Recognition of Brucesealvirus SpoVG by an Antibody Fv

The surface that this antibody covers on the SpoVG protein of Brucesealvirus centres on a short, lysine-bearing loop between two strands. It extends to a proline-containing loop and to a helix with both charged and aliphatic side chains. All structures and binding outcomes described here are computed predictions, and none comes from an experiment.

Target sequence: MNITSVRVGIIPNPKNSIVGMATIEIDKCLVLSSMKIVEGKNGLFVSMPSMKGKDKEGKDGYRDVFYFMDKSKIDKLNEVIIAEYIKKSGESMEPVSDGDIPF

Starting Fv: VH: QVQLVQSGAEVKKPGSSVKVSCKASGYKFRVSQIHWVRQAPGQGLEWMGIIYVRSKRIYYNQRFKGRVTITADESTSTAYMELSSLRSEDTAVYYCARVDLTLGAAAYWGQGTLVTVSS VL: DIVMTQTPLSLSVTPGQPASISCRSSQSLLDSNGDTFLHWYLQKPGQSPQLLIYKVSNRYSGVPDRFSGSGSGTDFTLKISRVEAEDVGVYYCMQGTHIPDTFGQGTKLEIK

This is the structural model for those sequences.
Amino acid sequence: MNITSVRVGIIPNPKNSIVGMATIEIDKCLVLSSMKIVEGKNGLFVSMPSMKGKDKEGKDGYRDVFYFMDKSKIDKLNEVIIAEYIKKSGESMEPVSDGDIPF
Amino acid sequence: QVQLVQSGAEVKKPGSSVKVSCKASGYKFRVSQIHWVRQAPGQGLEWMGIIYVRSKRIYYNQRFKGRVTITADESTSTAYMELSSLRSEDTAVYYCARVDLTLGAAAYWGQGTLVTVSS
Amino acid sequence: DIVMTQTPLSLSVTPGQPASISCRSSQSLLDSNGDTFLHWYLQKPGQSPQLLIYKVSNRYSGVPDRFSGSGSGTDFTLKISRVEAEDVGVYYCMQGTHIPDTFGQGTKLEIK
């Protein structure tokens, strides 16, 4: 599995821990979108898109729409997305509308 | 070349306040996560708090309950820590430290600022 | 608060010999994402702390391979396979999993 493209959208004035959005292309054939770049307590991490539902304990909550089962793949995905986020975040930014956020 | 340069040593009286600065260069200050840590003479390290510059979130060690204020100024790439109502036990070296965002650990440390509180 | 207990608090080691420092936390440092934010720092005399090992077992850039970290849950170990003169200082374990972040008491390493 090879990440063949990465796109990151910067949220200019974040109101919470979500600071960006990401889209990746895998093996030139699969696009995964709507991943969130999150300011965790200890650096940044990538969160999968989620939807309302029951968690595995049967409690109301959120479930990931998709996920990676192999930690080495998760770690690689985080590394690539976070690197692109950091690179783009140093650029001068002008205010943008919600419709202009790239992904 | 990441560098954190702190303000100089200060001598303060009990009951006063001190504001320590931490000027960052060689990295993207806007996305920084910056810890404040202190060390009393001959003692270990004590965590004071963290600022997330991008989101402006701040967490404090409750041990300092309301005496610590952490801020950041993006235009000067400088973080600040202010400690009020100083006591003699606040005599310490105060450090700022930047998290490496992929490692999740404070990898870059300022040189430290000695604050001496004496009557 | 999470209490971090280091043992021993002082070590005196002949150059070339191994050293081992234990760090025990009062609660598990494993988070819900499967990450364990347990780090090791060295503070050389007169210097700021420097990162040695992050997330249990990962050497920071430029740290010699004679340093290794291991452990899980509540029990962690830093090992130096062959102590050198430049390794003198105070070693701290630190947890970042729980607020507030907390440090061990420190282990002073000296050369005999």

Residues are numbered sequentially along each chain, not by an antibody scheme. Binder residues carry the prefix VH or VL, and unprefixed residues belong to the target. In the starting model, VH Tyr52, VL Gly96, VL Ile99 and VL Asp101 surround Lys41, while VH Leu101 pairs its backbone with that of Leu44. Each variant is made from and compared with the incumbent, the best design so far, and a change is carried forward only if it improves the ranking.

1. VH V99W puts a large indole in CDR-H3, where the valine only grazes Gly43. Predicted affinity is essentially unchanged, and the starting design remains the incumbent. The tryptophan lies against Asn42 and hydrogen-bonds to its backbone, but VH Gln33 trades its hold on Gly43 for a bond to the Lys41 backbone. Gains and losses may cancel.

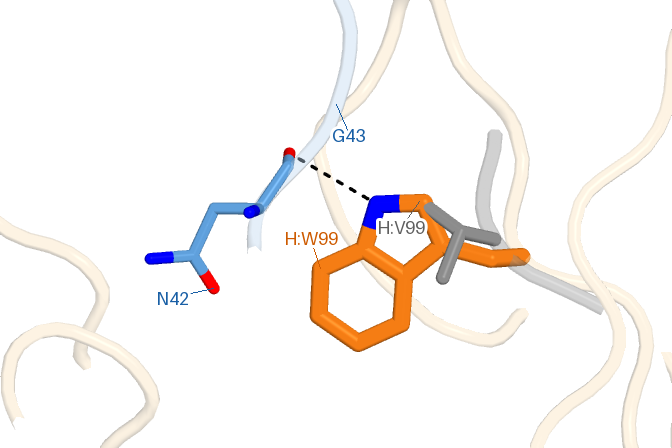
VH V99W beside Asn42 and Gly43, with the old side chain gray, the new one orange and target residues blue. Only one of the repeated predictions is pictured each time, with dashes for its possible hydrogen bonds; a bond that most other predictions lack is treated as absent in the text.

2. VL T97W replaces a CDR-L3 threonine in marginal contact with Lys41 and Asn42. The variant underperforms in silico. The tryptophan cannot be placed with confidence, so no particular contact explains the loss.

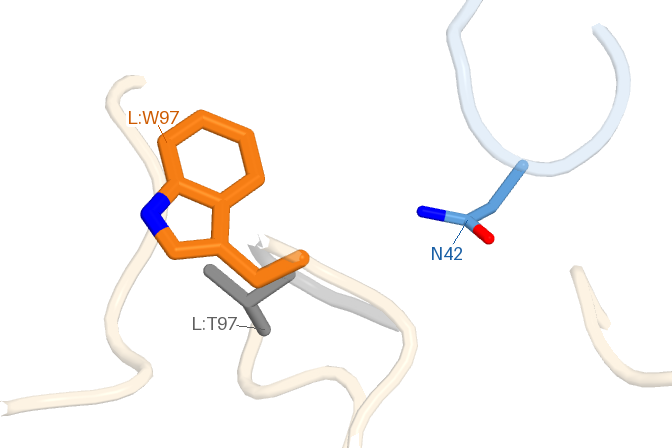
VL T97W and the target's Asn42.

3. VL N33R lengthens a CDR-L1 side chain that scarcely reaches Phe45. Predicted affinity rises, and the variant becomes the incumbent. The arginine rests on Phe45 and hydrogen-bonds to the Val46 backbone. It probably suits this site by combining a long stem, which can cover an aromatic ring, with a charged, polar tip.

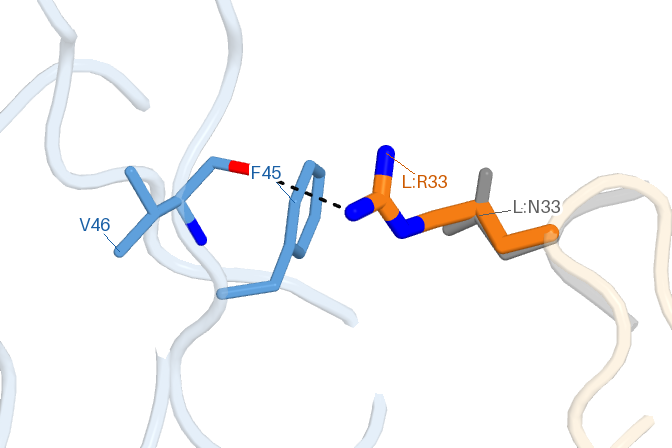
VL N33R with Phe45 and Val46 of the target.

4. VH T102L exchanges a CDR-H3 threonine, here lightly touching Ile82, for leucine. The ranking holds level, and the change is set aside. Although the leucine meets both Glu79 and Ile82 on the helix, the wider contact brings no evident benefit in this background.

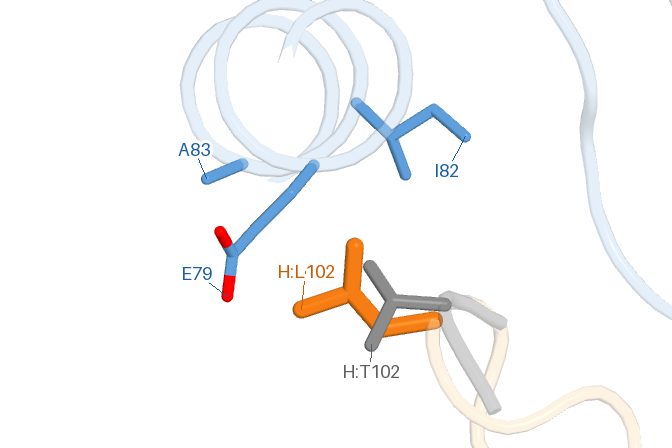
VH T102L near the target's Glu79, Ile82 and Ala83.

5. VH S55G removes a CDR-H2 side chain that hydrogen-bonds to Glu39. The variant ranks about the same, so the serine stays. Glycine keeps only a glancing contact with Glu39, while VH Tyr27 gains one with Ile86. Either the serine's bond is worth little, as is common where water competes, or the new packing offsets its loss.

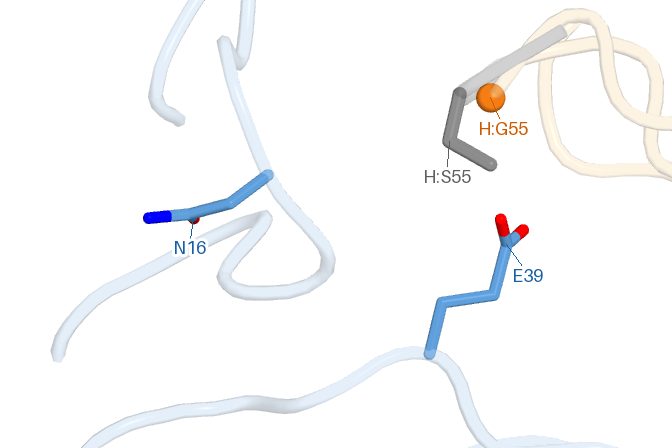
VH S55G with the target's Asn16 and Glu39.

6. VH S55L replaces the same serine, and its bond to Glu39, with a branched hydrocarbon. This variant outperforms the incumbent in silico and takes its place. The leucine settles against Ser17 and Glu39, and the pose shifts. Among other rearrangements, VH Gln33 gains a hydrogen bond to Glu39, VH Tyr27 reaches Met93, and VH Val31 leaves Tyr85. The benefit may owe as much to this reseating as to the leucine's own packing.

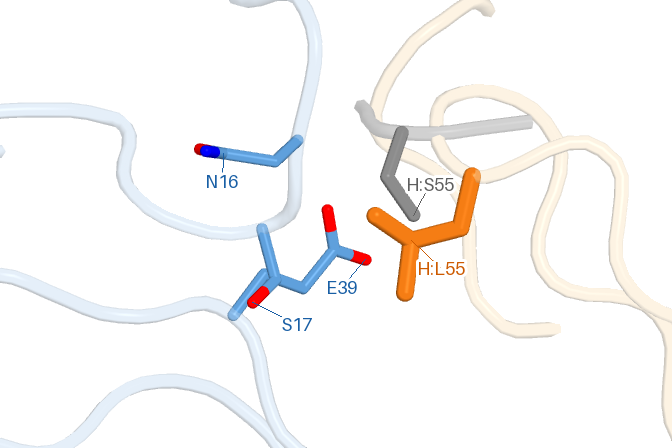
VH S55L among Asn16, Ser17 and Glu39 of the target.

7. VH T102L is now made alongside VH Leu55, in a design where the threonine sits against Ile82. The variant ranks better and becomes the incumbent. The leucine again contacts Glu79 and Ile82. Elsewhere, VH Arg30 gains a bond to the Pro12 backbone, while contacts with Met93 and Glu91 lapse. Since the same change is neutral in variant 4, its value appears to depend on the pose that accompanies VH Leu55.

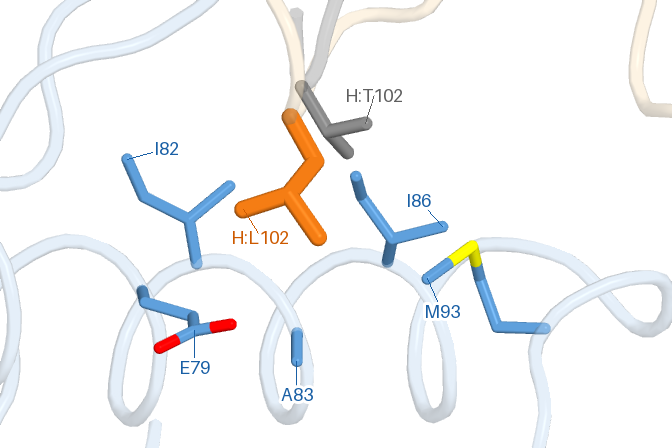
VH T102L with the target's Glu79, Ile82, Ala83, Ile86 and Met93.

8. VH K28S shortens a CDR-H1 lysine that leans on Ser89 and hydrogen-bonds to its backbone. Predicted affinity falls. The new serine hardly reaches Ser89, which suggests that the lysine's length is useful. Its charge may also suit the end of a helix, where backbone carbonyls are exposed.

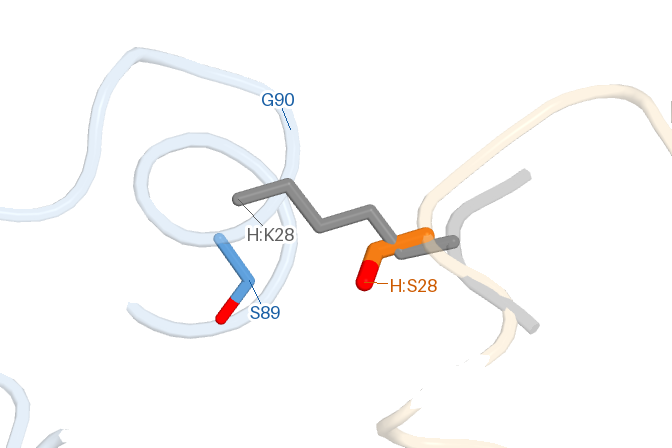
VH K28S beside the target's Ser89 and Gly90.

9. VL R33L substitutes leucine for the arginine lying on Phe45. The variant ranks far worse. Leucine also packs against the ring, so the contacts alone do not account for the drop. The arginine's charge or polarity probably matters, even though its earlier bond to Val46 is absent from the incumbent's model.

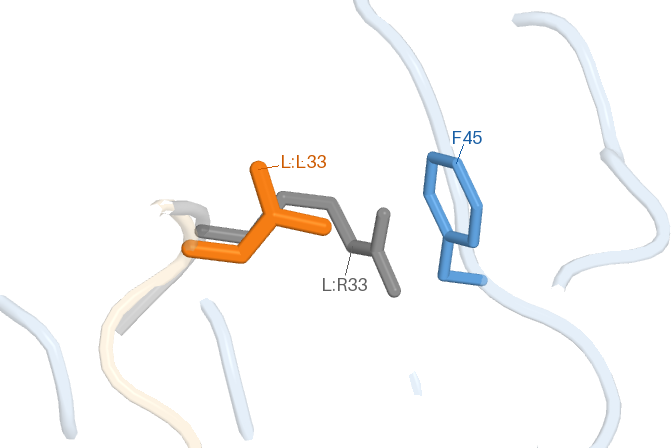
VL R33L and the target's Phe45.

10. VL I99T places a smaller, polar residue in CDR-L3, where isoleucine flanks Lys41. Predicted affinity holds steady, and the incumbent stands. Threonine nearly loses touch with the lysine, implying that this packing contributes little.

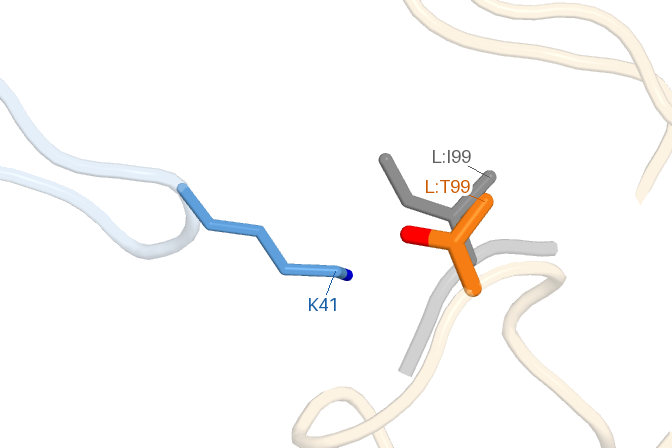
VL I99T next to the target's Lys41.

11. VH L55F introduces an aromatic ring where leucine contacts Glu39. In silico, the variant underperforms. Phenylalanine touches Pro14, Asn16 and Val19 as well as Glu39, and the pose shifts. The bulky, rigid ring may gain this wider contact at the cost of a poorer fit overall.

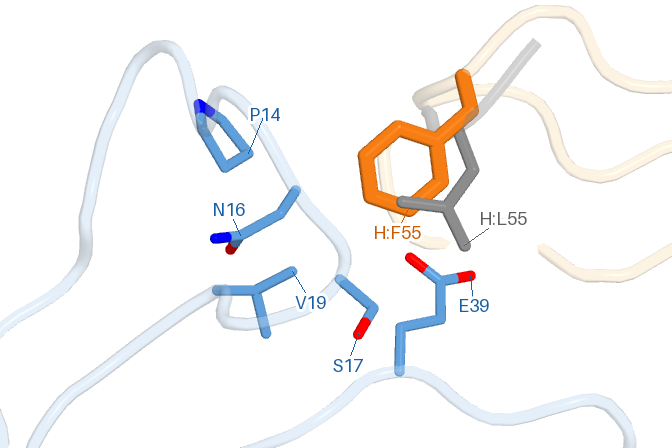
VH L55F amid the target's Pro14, Asn16, Ser17, Val19 and Glu39.

12. VH Q33T shortens a CDR-H1 glutamine that hydrogen-bonds to Glu39 and to the backbones of Gly40 and Gly43. Predicted affinity falls sharply. Threonine keeps the bond to Glu39 but loses those to the glycines. VH Arg54 also loses its salt bridge with Glu39, and VH Leu101 its contact with Gly43. The glutamine's long reach and amide group seem to secure the central loop in a way that new contacts in CDR-H2 cannot replace.

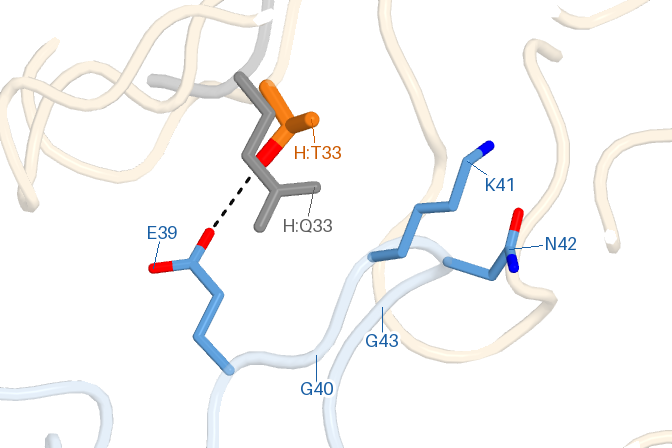
VH Q33T along the target segment from Glu39 to Gly43.

13. VL I99Y swaps the isoleucine beside Lys41 for tyrosine. The result is roughly a tie, and isoleucine is retained. Tyrosine lies against the same lysine, so the site apparently has room for a ring but no particular use for one.

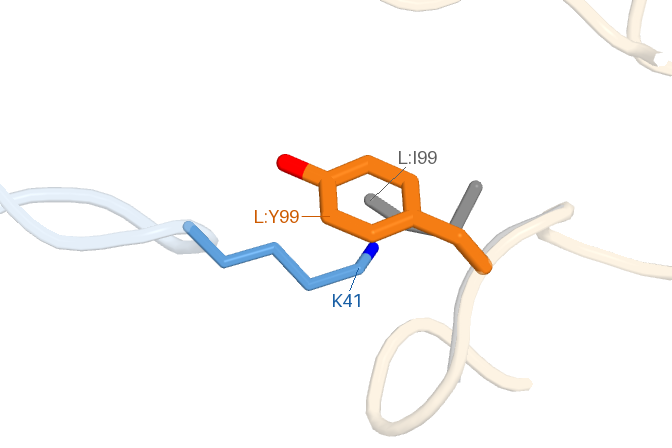
VL I99Y with Lys41 of the target.

14. VH L102V trims the leucine that covers Glu79 and Ile82. The variant ranks worse. Valine still touches both residues, so no lost partner explains the result. Being short and beta-branched like threonine, it may fit the helix surface less closely than leucine does.

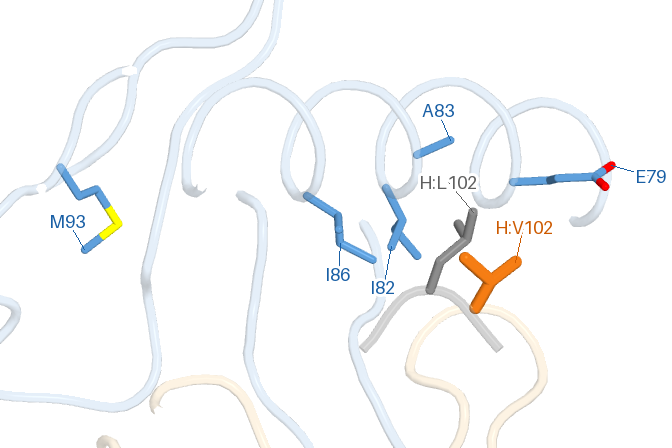
VH L102V near the target's Glu79, Ile82, Ala83, Ile86 and Met93.

15. VL I99D puts a carboxylate in place of the isoleucine that borders Lys41. Predicted affinity scarcely moves, and the change is not kept. The aspartate maintains the packing and adds a salt bridge to Lys41, while VH Arg30 loses its bond to Pro12. With VL Asp101 already paired to that lysine, another acid may only repay the cost of shedding its water.

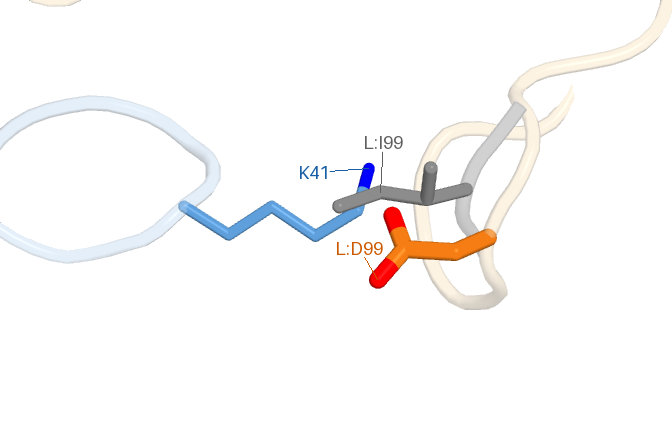
VL I99D beside the target's Lys41.

16. VL R33F replaces the arginine on Phe45 with an aromatic side chain. The variant underperforms in silico by a wide margin. The rings do pack together, and VH Arg30 gains a bond to Asn13. As with leucine, hydrophobic contact seems a poor substitute for a charged tip.

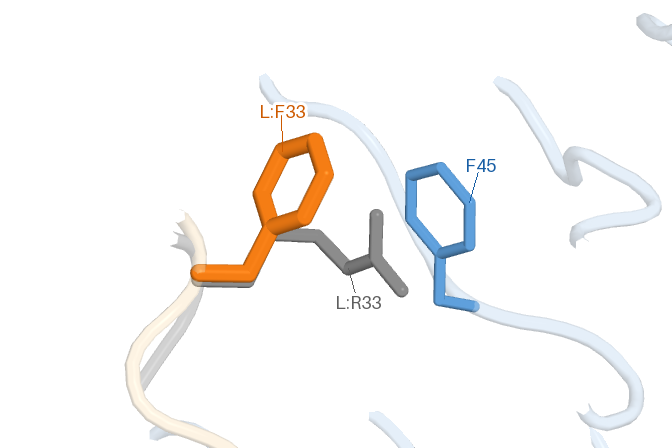
VL R33F with Phe45 of the target.

17. VL R33N restores the starting asparagine where arginine covers Phe45. Predicted affinity falls, and arginine stays. Asparagine only brushes Phe45 and Lys71, yet its penalty is smaller than that of leucine or phenylalanine. This position appears to reward polarity as well as reach.

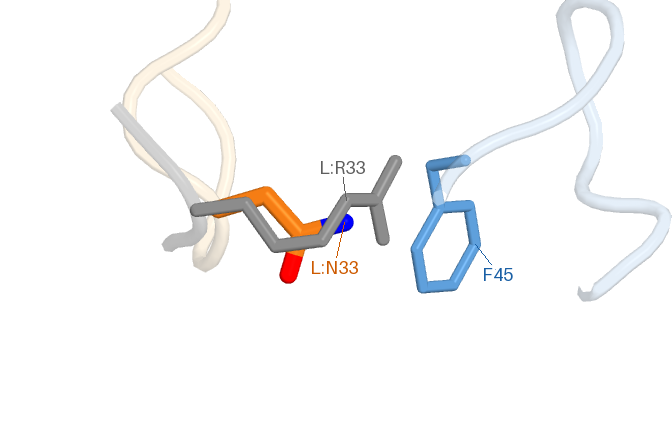
VL R33N next to the target's Phe45.

The best design of the series is variant 7, which carries VL N33R, VH S55L and VH T102L. It ranks far better than the starting design, and its interface is predicted with confidence.

Final Fv: VH: QVQLVQSGAEVKKPGSSVKVSCKASGYKFRVSQIHWVRQAPGQGLEWMGIIYVRLKRIYYNQRFKGRVTITADESTSTAYMELSSLRSEDTAVYYCARVDLLLGAAAYWGQGTLVTVSS VL: DIVMTQTPLSLSVTPGQPASISCRSSQSLLDSRGDTFLHWYLQKPGQSPQLLIYKVSNRYSGVPDRFSGSGSGTDFTLKISRVEAEDVGVYYCMQGTHIPDTFGQGTKLEIK

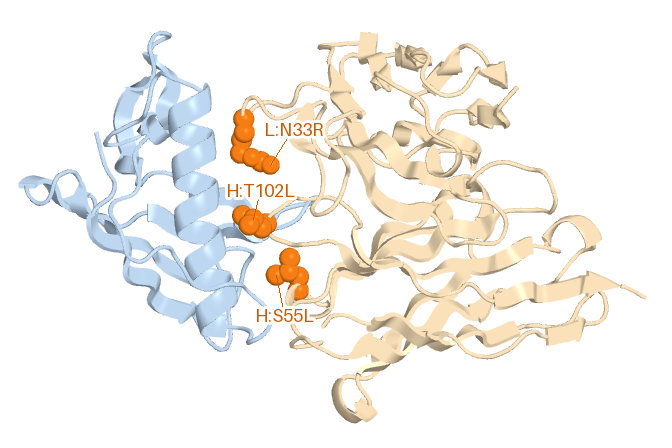
The whole final complex, with the target pale blue, the binder pale orange and side chains that differ from the start as orange spheres.

The predictions favor a binder that holds the loop from Gly40 to Gly43 through its backbone, with glutamine at VH 33. Around it, the model has VH Tyr52 and VL Gly96 bonding to the same loop, VL Asp101 pairing with Lys41, VH Arg54 with Glu39, and VH Leu101 with the Leu44 backbone, although no variant tests these residues. Farther out, the preferred side chains are long and basic at VL 33 (arginine, over Phe45) and VH 28 (lysine, at Ser89). Leucine is favored at VH 55, against Glu39, and in that background also at VH 102, against Glu79 and Ile82.

The predictions disfavor purely hydrophobic residues at VL 33, shorter side chains at VH 28, VH 33 and VH 102, and large rings at VH 55 and VL 97. VL 99 tolerates polar, aromatic and acidic replacements without gain, and tryptophan at VH 99 is likewise neutral. On this surface, an added contact does not by itself raise predicted affinity, and a neutral change can be worth testing again once the pose has moved.